Fitting a nanobody to the endoribonuclease YbeY

A tyrosine sits on a helix of YbeY from a Myxococcales bacterium, offering a broad aromatic ring with a hydroxyl at its tip. That helix, several strands and their neighboring loops formed the site for a 126-residue nanobody. Every structure and outcome here was predicted by a model, and none was tested at the bench.

The target: MSIEIQNRQRRVVGFNTAALRQRAQLIDEAAHTTDQMVCVTLISDARIHQLNHDYRGYDKPTDVLSFAQNEGEYAELNNEILGDVLISMETAKRQCSKPSLLDEVTHLLIHGVLHLQGHDHQEDEEAQVMHDEETRIWAAIRSQQSD

The starting nanobody: DVQLVESGGGLVQAGGSLRLSCAASGFDFSSISMYWGRQAPGKGREWVSGINLEVGVKAYASSVKGRFTISRDNAKNTLYLQMNNLKPEDTALYYCVKYEPPGPGDSPVIRVESYWGQGTQVTVSS

Predicted starting complex, target first:
């Protein structure tokens, strides 16, 4: 399986999507998603605003939305697709406090993938487990790219 | 009213090809993820191929990859499945499926529901 990335926005220019794809391979291995497909789309604030409103009822953009196919009716039908992760590049740029936009988008990608795997952060114990997994995956990325 | 009407099934010999169509109405076809499912006799439902919310990202079950091609025509509100090099194990009732919104929620994760069409039968003889 793989994490498939498409850039479908032109508001944030010059982003190195190829570098994100390289990180996605490391995320795929570290998160143990190698047997499942994750479709990742980089989109605009306008597009994620529409989706956030239509699916969550909030009239504002957000940084990432995940559409999980592995629950409800689909949990027994589809063992090859985990779901979709949609990332707003404009929100990512606006909120970025990391050394690079690539790092910020990588964080959002990790976050979105973990949500598709059933992780959540609404409760303290769940938040700690999710945070520990994010940290582990980041460590894997950093160890491969520090050389 | 939402309608998904599958067509293009039939009897075909192994190695042959069929093209399935799904005529959609009653919703904004261009803004929703869609996919094909199938159910073989005496077996559970199986996901076959999908095309995501942002049109152009396509995914395939490993059993059909390289043989099947999903596409959509937003001008005609039609989803397609081109099936090549068909095998007897492809015999199934094929369904067009769209995501249903689950209703408002606070989670950043949307757990989708499914709306299934009536299906079209594909039978592959050896």
């Amino acid at each position: 399986m793989s994490i498939e990335i498409q850039n479908r926005q032109r508001r944030v220019v010059g982003f190195n999507t190829a570098a994100l794809r390289q990180r996605a391979q490391l995320i795929d291995e570290a998160a143990h998603t190698t047997d499942q497909m994750v479709c990742v789309t980089l989109i605009s604030d306008a597009r994620i605003h529409q989706l956030n409103h239509d699916y969550r009822g909030y009239d504002k953009p957000t940084d990432v939305l995940s559409f999980a196919q592995n629950e409800g009716e689909y949990a027994e039908l589809n063992n090859e697709i985990l779901g979709d992760v949609l990332i707003s590049m404009e929100t990512a740029k606006r909120q970025c406090s990391k050394p690079s936009l690539l790092d910020e988008v990588t964080h959002l990608l990790i976050h979105g993938v973990l949500h598709l795997q059933g992780h959540d952060h609404q409760e303290d114990e769940e938040a700690q487990v999710m945070h520990d997994e994010e940290t582990r995956i980041w460590a894997a990325i950093r160890s491969q790219q520090s050389d | 009213d939402v309608q998904l009407v599958e067509s293009g099934g039939g009897l075909v010999q192994a190695g042959g090809s069929l093209r399935l169509s799904c005529a959609a109405s009653g919703f904004d076809f261009s803004s929703i993820s869609m996919y094909w499912g199938r159910q073989a006799p005496g077996k559970g439902r199986e996901w076959v191929s999908g095309i995501n919310l942002e049109v152009g990202v396509k995914a395939y079950a490993s059993s059909v990859k390289g043989r099947f091609t999903i596409s959509r025509d937003n001008a005609k509100n039609t989803l397609y499945l081109q099936m090549n090099n068909l095998k007897p194990e492809d015999t199934a009732l094929y369904y067009c499926v769209k995501y249903e919104p689950p209703g408002p929620g606070d989670s950043p994760v949307i757990r989708v529901e499914s709306y299934w069409g009536q299906g079209t039968q594909v039978t592959v003889s050896s």

Residues are numbered sequentially along each chain, without an antibody numbering scheme. Each round made one swap in the nanobody's parent sequence, the best design up to that point.

Pro102→Gln, in CDR3, was expected to enhance affinity and was kept. The starting design had no reliable pose, and the glutamine made no consistent contact with the target, so contacts do not explain the gain. Removing a proline may have let the loop settle differently.

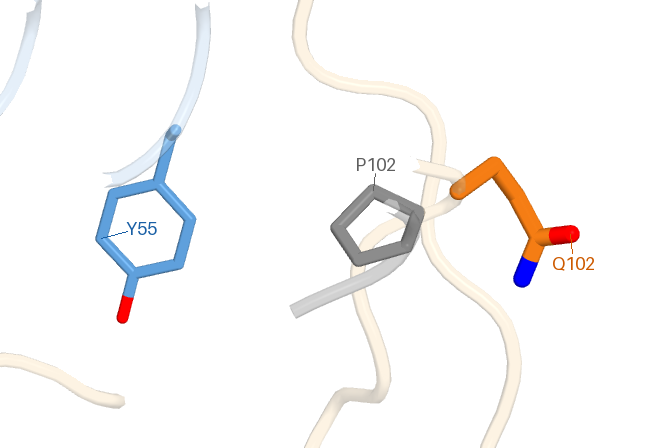
Pro102→Gln with the target's Tyr55, showing the old side chain in gray, the new one in orange and the target in blue. Here and below, any dashes link polar atoms that lie close in one sampled model; the text counts only contacts that most of the models share.

Tyr99→Leu, also in CDR3, raised predicted affinity and joined the parent sequence. The tyrosine had hydrogen-bonded to the target's Gln69 and lain against it; leucine kept only the packing. Elsewhere, binder Ser31 and Ile32 lost contacts with the target's helix, while Pro101 and Val112 gained packing on target Phe67, and Gly105 formed a backbone hydrogen bond with target Tyr55. The smaller side chain perhaps let CDR3 seat more closely.

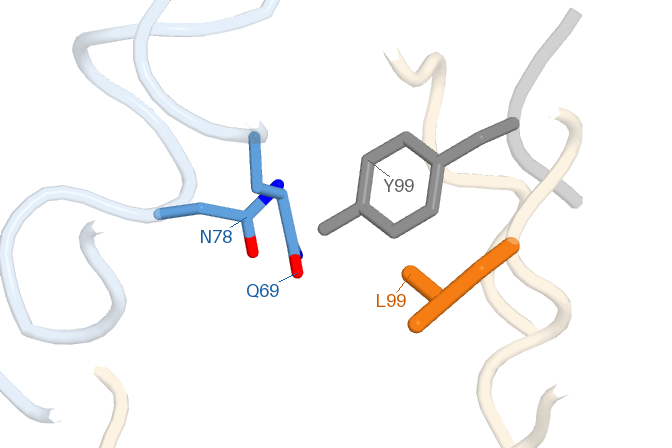
Tyr99→Leu with the target's Gln69 and Asn78.

With Gly103→Leu, the nanobody was less likely to bind, by the model. The glycine had grazed the target's Tyr55, and leucine found no lasting contact. This stretch of CDR3 may need glycine's backbone freedom.

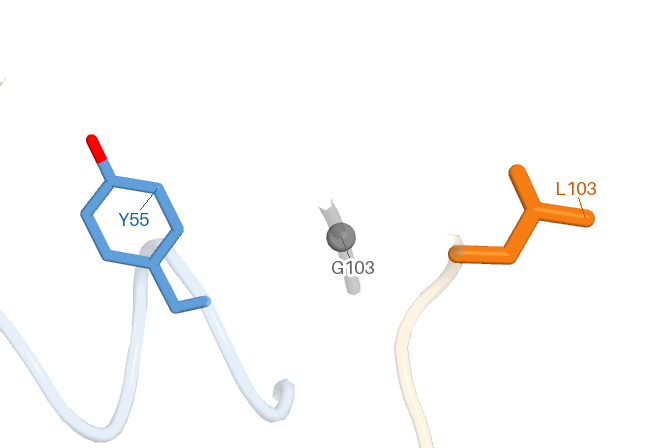
Gly103→Leu with the target's Tyr55.

Gly56→Ser, in CDR2, left predicted affinity about level and was not kept. Serine turned a faint touch on the target's Arg8 into a hydrogen bond, but binder Glu46 came near the like-charged target Glu80, possibly offsetting it.

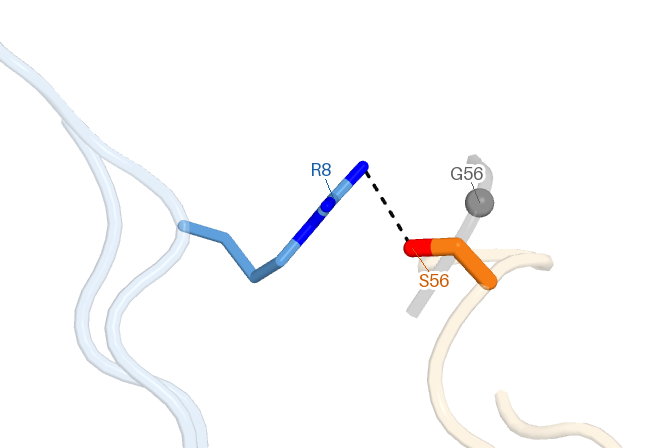
Gly56→Ser with the target's Arg8.

Pro101→Leu was expected to reduce affinity sharply. The CDR3 proline had rested against the target's Tyr55 and Phe67, and with leucine the model found no dependable pose. Proline's compact ring may both fit these aromatics and hold the loop in shape.

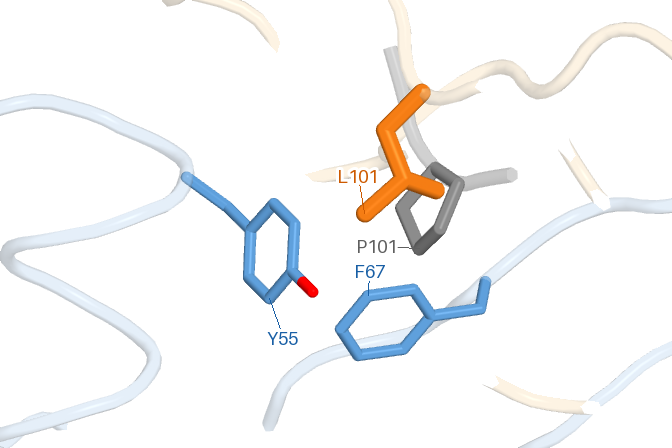
Pro101→Leu with the target's Tyr55 and Phe67.

Predicted affinity was lower with Gly56→Glu. An acid near the target's Arg8 might seem attractive, but the complex could no longer be placed with confidence. Since serine was tolerated, the extra length or charge was the likely trouble.

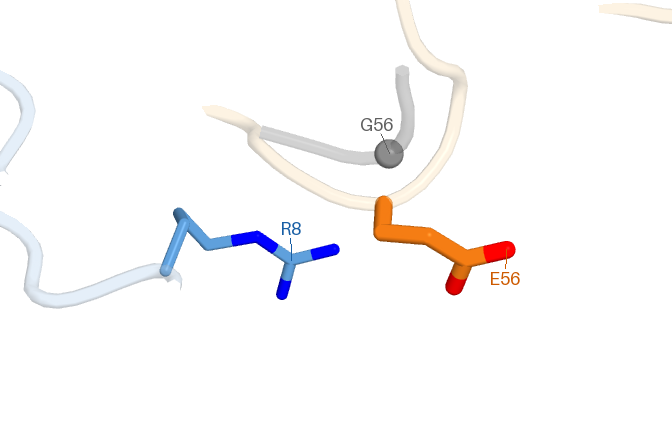
Gly56→Glu, laid onto the earlier design's pose, with the target's Arg8.

Glu113→Tyr made little difference to predicted affinity. The CDR3 glutamate had no stable partner, whereas tyrosine packed against the target's Asn70 and hydrogen-bonded to it. These added contacts did not earn it a place in the parent sequence.

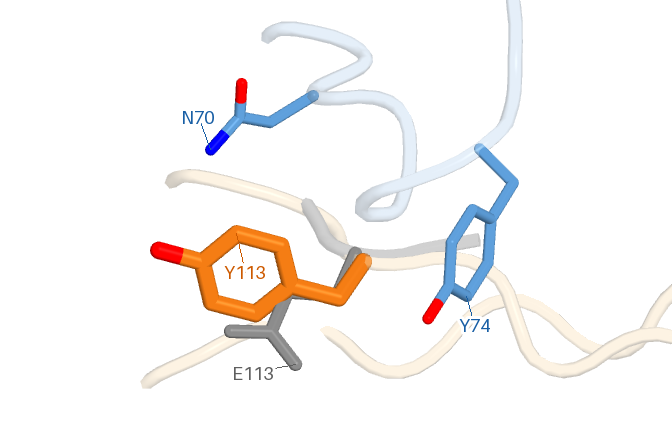
Glu113→Tyr with the target's Asn70 and Tyr74.

Pro101→Val made binding less likely, by the model. Valine still met the target's Tyr55 but no longer Phe67. Binder Gly105 lost its backbone bond to Tyr55 and Val112 left target Ala68, although Pro108 picked up target His121. Both replacements for Pro101 were hydrophobic, suggesting that the ring's shape and rigidity mattered beyond greasiness.

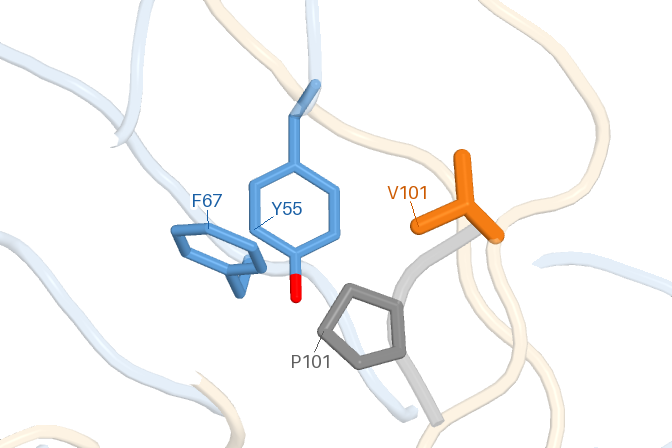
Pro101→Val with the target's Tyr55 and Phe67.

Glu54→Leu, in CDR2, was expected to enhance affinity greatly and was carried forward. Glutamate had lain against the target's Thr41 and formed a salt bridge with Arg47. Leucine instead nestled against the target's Leu51, Tyr55 and Phe67, while its backbone hydrogen-bonded to Arg47. Binder Tyr35 and Arg45 also gained hydrogen bonds to target Glu80 and the Leu77 backbone, respectively, though Val57 slipped off target Gln6. Covering a hydrophobic patch was probably worth more than the salt bridge, which had to compete with water.

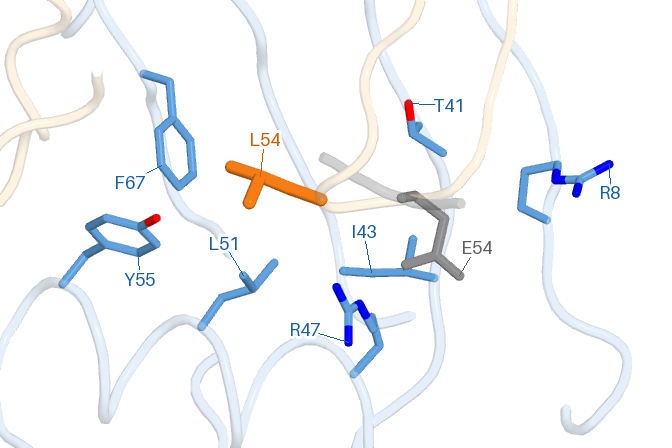
Glu54→Leu with target residues including Arg47, Leu51, Tyr55 and Phe67.

With Asn52→Tyr, predicted affinity fell steeply. The CDR2 asparagine had hydrogen-bonded to the target's Asp84, and tyrosine traded that for packing on Cys39 and Ile81. Binder Trp47 lost its own contact with Cys39, and Tyr35 its bond to target Asn78. The ring probably crowded its neighbors while depriving the aspartate of a partner.

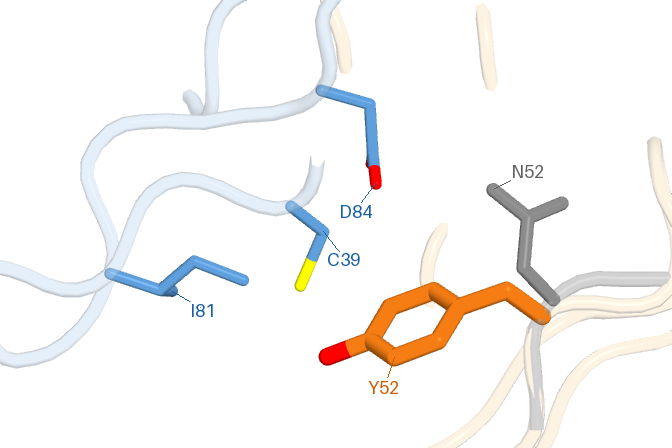
Asn52→Tyr with the target's Cys39, Ile81 and Asp84.

Lys58→Ile left the modelled chance of binding much the same and was set aside. Both residues hydrogen-bonded to the target's Gln6 through the CDR2 backbone, which plausibly explains the tolerance. Binder Val57 regained its packing on Gln6 without evident benefit.

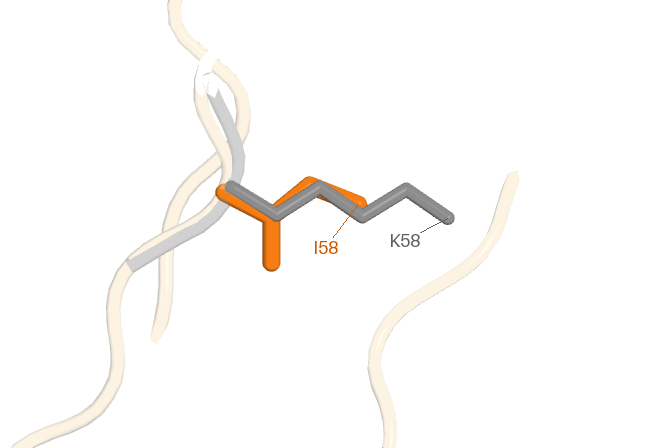
Lys58→Ile, with no target residue near enough to be drawn.

Ala59→Asn was expected to leave affinity roughly unchanged, and the parent sequence stayed. Alanine had only brushed the target's Gln6; asparagine hydrogen-bonded to it and packed against Cys39. Binder Leu54, however, lost its backbone bond to target Arg47, so gain and loss may have cancelled.

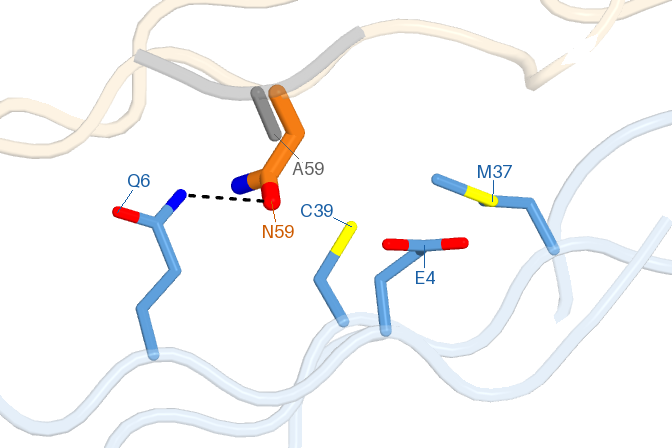
Ala59→Asn with the target's Glu4, Gln6, Met37 and Cys39.

Val55→Trp made the nanobody far less likely to bind, by the model. The CDR2 valine had fitted against the target's Thr41, Ile43 and Leu86, all on strands. Tryptophan kept only Ile43 and reached toward Arg47. Binder Leu54 came off target Phe67 and Gly56 lost its backbone bond to target Arg8. Despite new CDR3 contacts, the large indole seemed to pry CDR2 out of place.

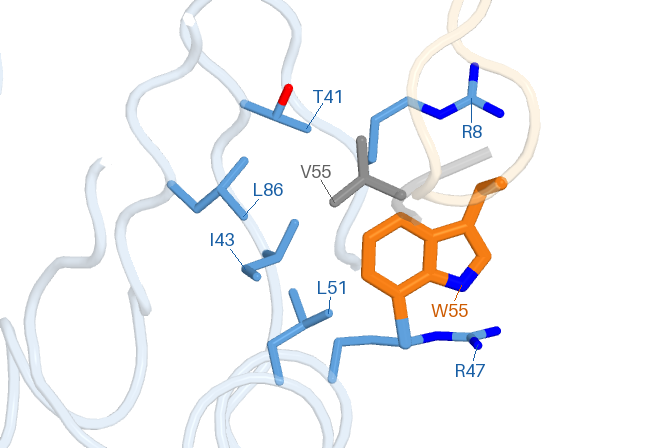
Val55→Trp with target residues including Thr41, Ile43, Arg47 and Leu86.

Predicted affinity hardly moved with Arg111→Lys, which was not retained. The CDR3 arginine had leaned on the target's Glu71, while lysine merely skimmed Ala68. A new salt bridge between binder Arg45 and target Glu80 may have compensated.

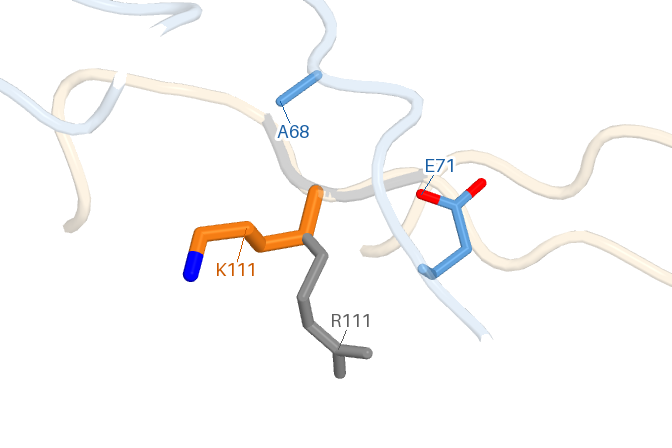
Arg111→Lys with the target's Ala68 and Glu71.

Glu113→Asn had no clear effect on expected affinity and was dropped. Where glutamate had no regular contact, asparagine lightly touched the target's Asn70, and binder Tyr35 lost its bond to target Asn78. With acid, aromatic and amide faring alike, this position appeared to contribute little.

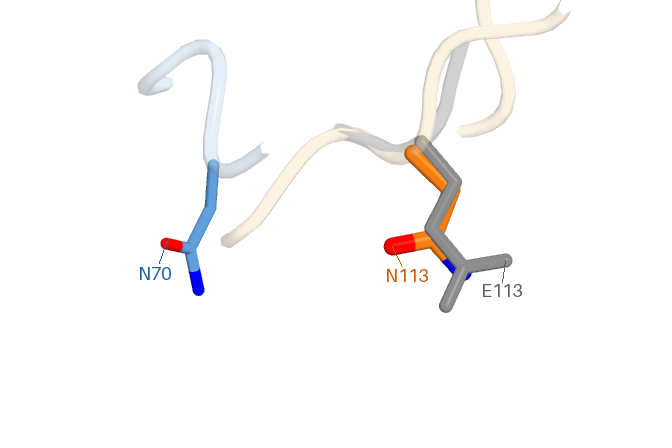
Glu113→Asn with the target's Asn70.

Ser107→Asp was about as likely to bind as the parent sequence, by the model, and was not adopted. A salt bridge to the target's Arg56 replaced the CDR3 serine's backbone hydrogen bond to that residue, and binder Tyr35 again let go of target Asn78. The charge pair probably just exchanged one polar contact for another.

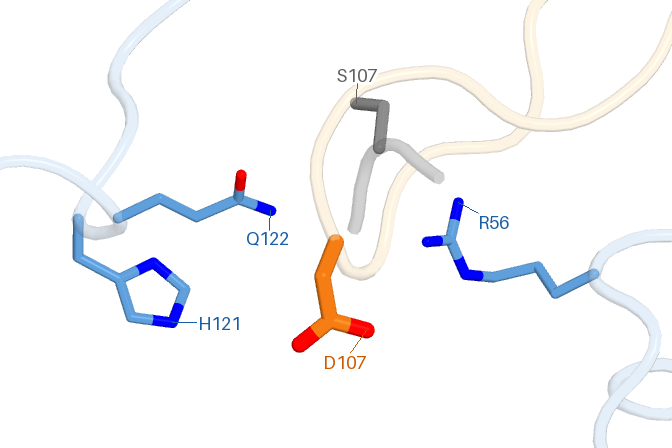
Ser107→Asp with the target's Arg56, His121 and Gln122.

Ile110→Asn gave much lower predicted affinity. The CDR3 isoleucine had packed against the target's Tyr55, Arg56, Leu65 and Phe67. Asparagine kept only the packing on Phe67, though it preserved the backbone bonds to target Ser66 and Ala68 and added a hydrogen bond to the Tyr55 backbone. Binder Gly105 and Val112 lost contacts too. A polar amide was apparently a poor filler for this largely hydrophobic site.

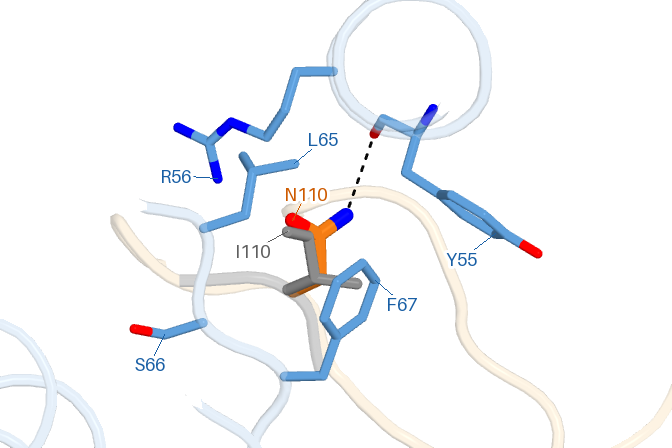
Ile110→Asn with the target's Tyr55, Arg56, Leu65, Ser66 and Phe67.

The best design overall was Glu54→Leu/Tyr99→Leu/Pro102→Gln, with a confidently modelled interface and far higher predicted affinity than the start.

Its sequence: DVQLVESGGGLVQAGGSLRLSCAASGFDFSSISMYWGRQAPGKGREWVSGINLLVGVKAYASSVKGRFTISRDNAKNTLYLQMNNLKPEDTALYYCVKLEPQGPGDSPVIRVESYWGQGTQVTVSS

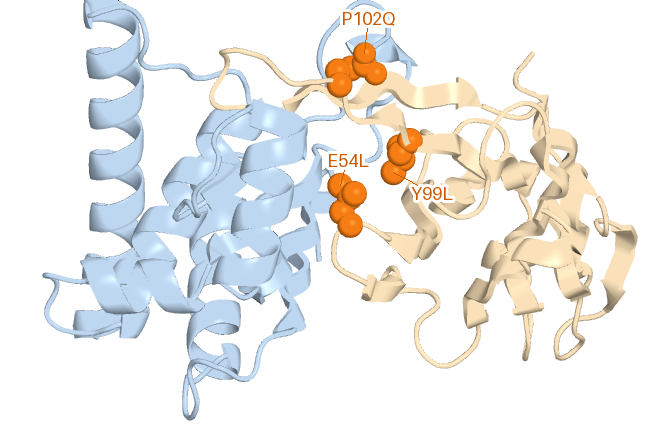
The whole final complex, with the target in pale blue, the nanobody in pale orange and the side chains that differ from the start as orange spheres.

The predictions favored a binder that gathers nonpolar side chains around the target's Tyr55 and Phe67: leucine at binder position 54, proline at 101 and isoleucine at 110. Beside them, they favored a compact Val55 against the target's strands and a small, polar Asn52 facing target Asp84. In CDR3, leucine was preferred to tyrosine at 99, glutamine to proline at 102, and glycine to leucine at 103. Backbone hydrogen bonds from binder Ile110 and Val112 to the target's Ser66–Ala68 strand accompanied this packing, while binder Tyr35, Arg45, Trp47, Tyr95 and Trp116, which were never varied, covered the target's loop region from Tyr74 to Ile81.

The models argued against bulky aromatics at binder positions 52 and 55, glutamate at 54 or 56, a polar amide at 110, and replacing Pro101. Positions 58, 59, 107, 111 and 113 tolerated the swaps tried, but new hydrogen bonds or salt bridges there brought no predicted gain. What the predictions rewarded most was a well-sized hydrophobic side chain against the target's aromatic patch.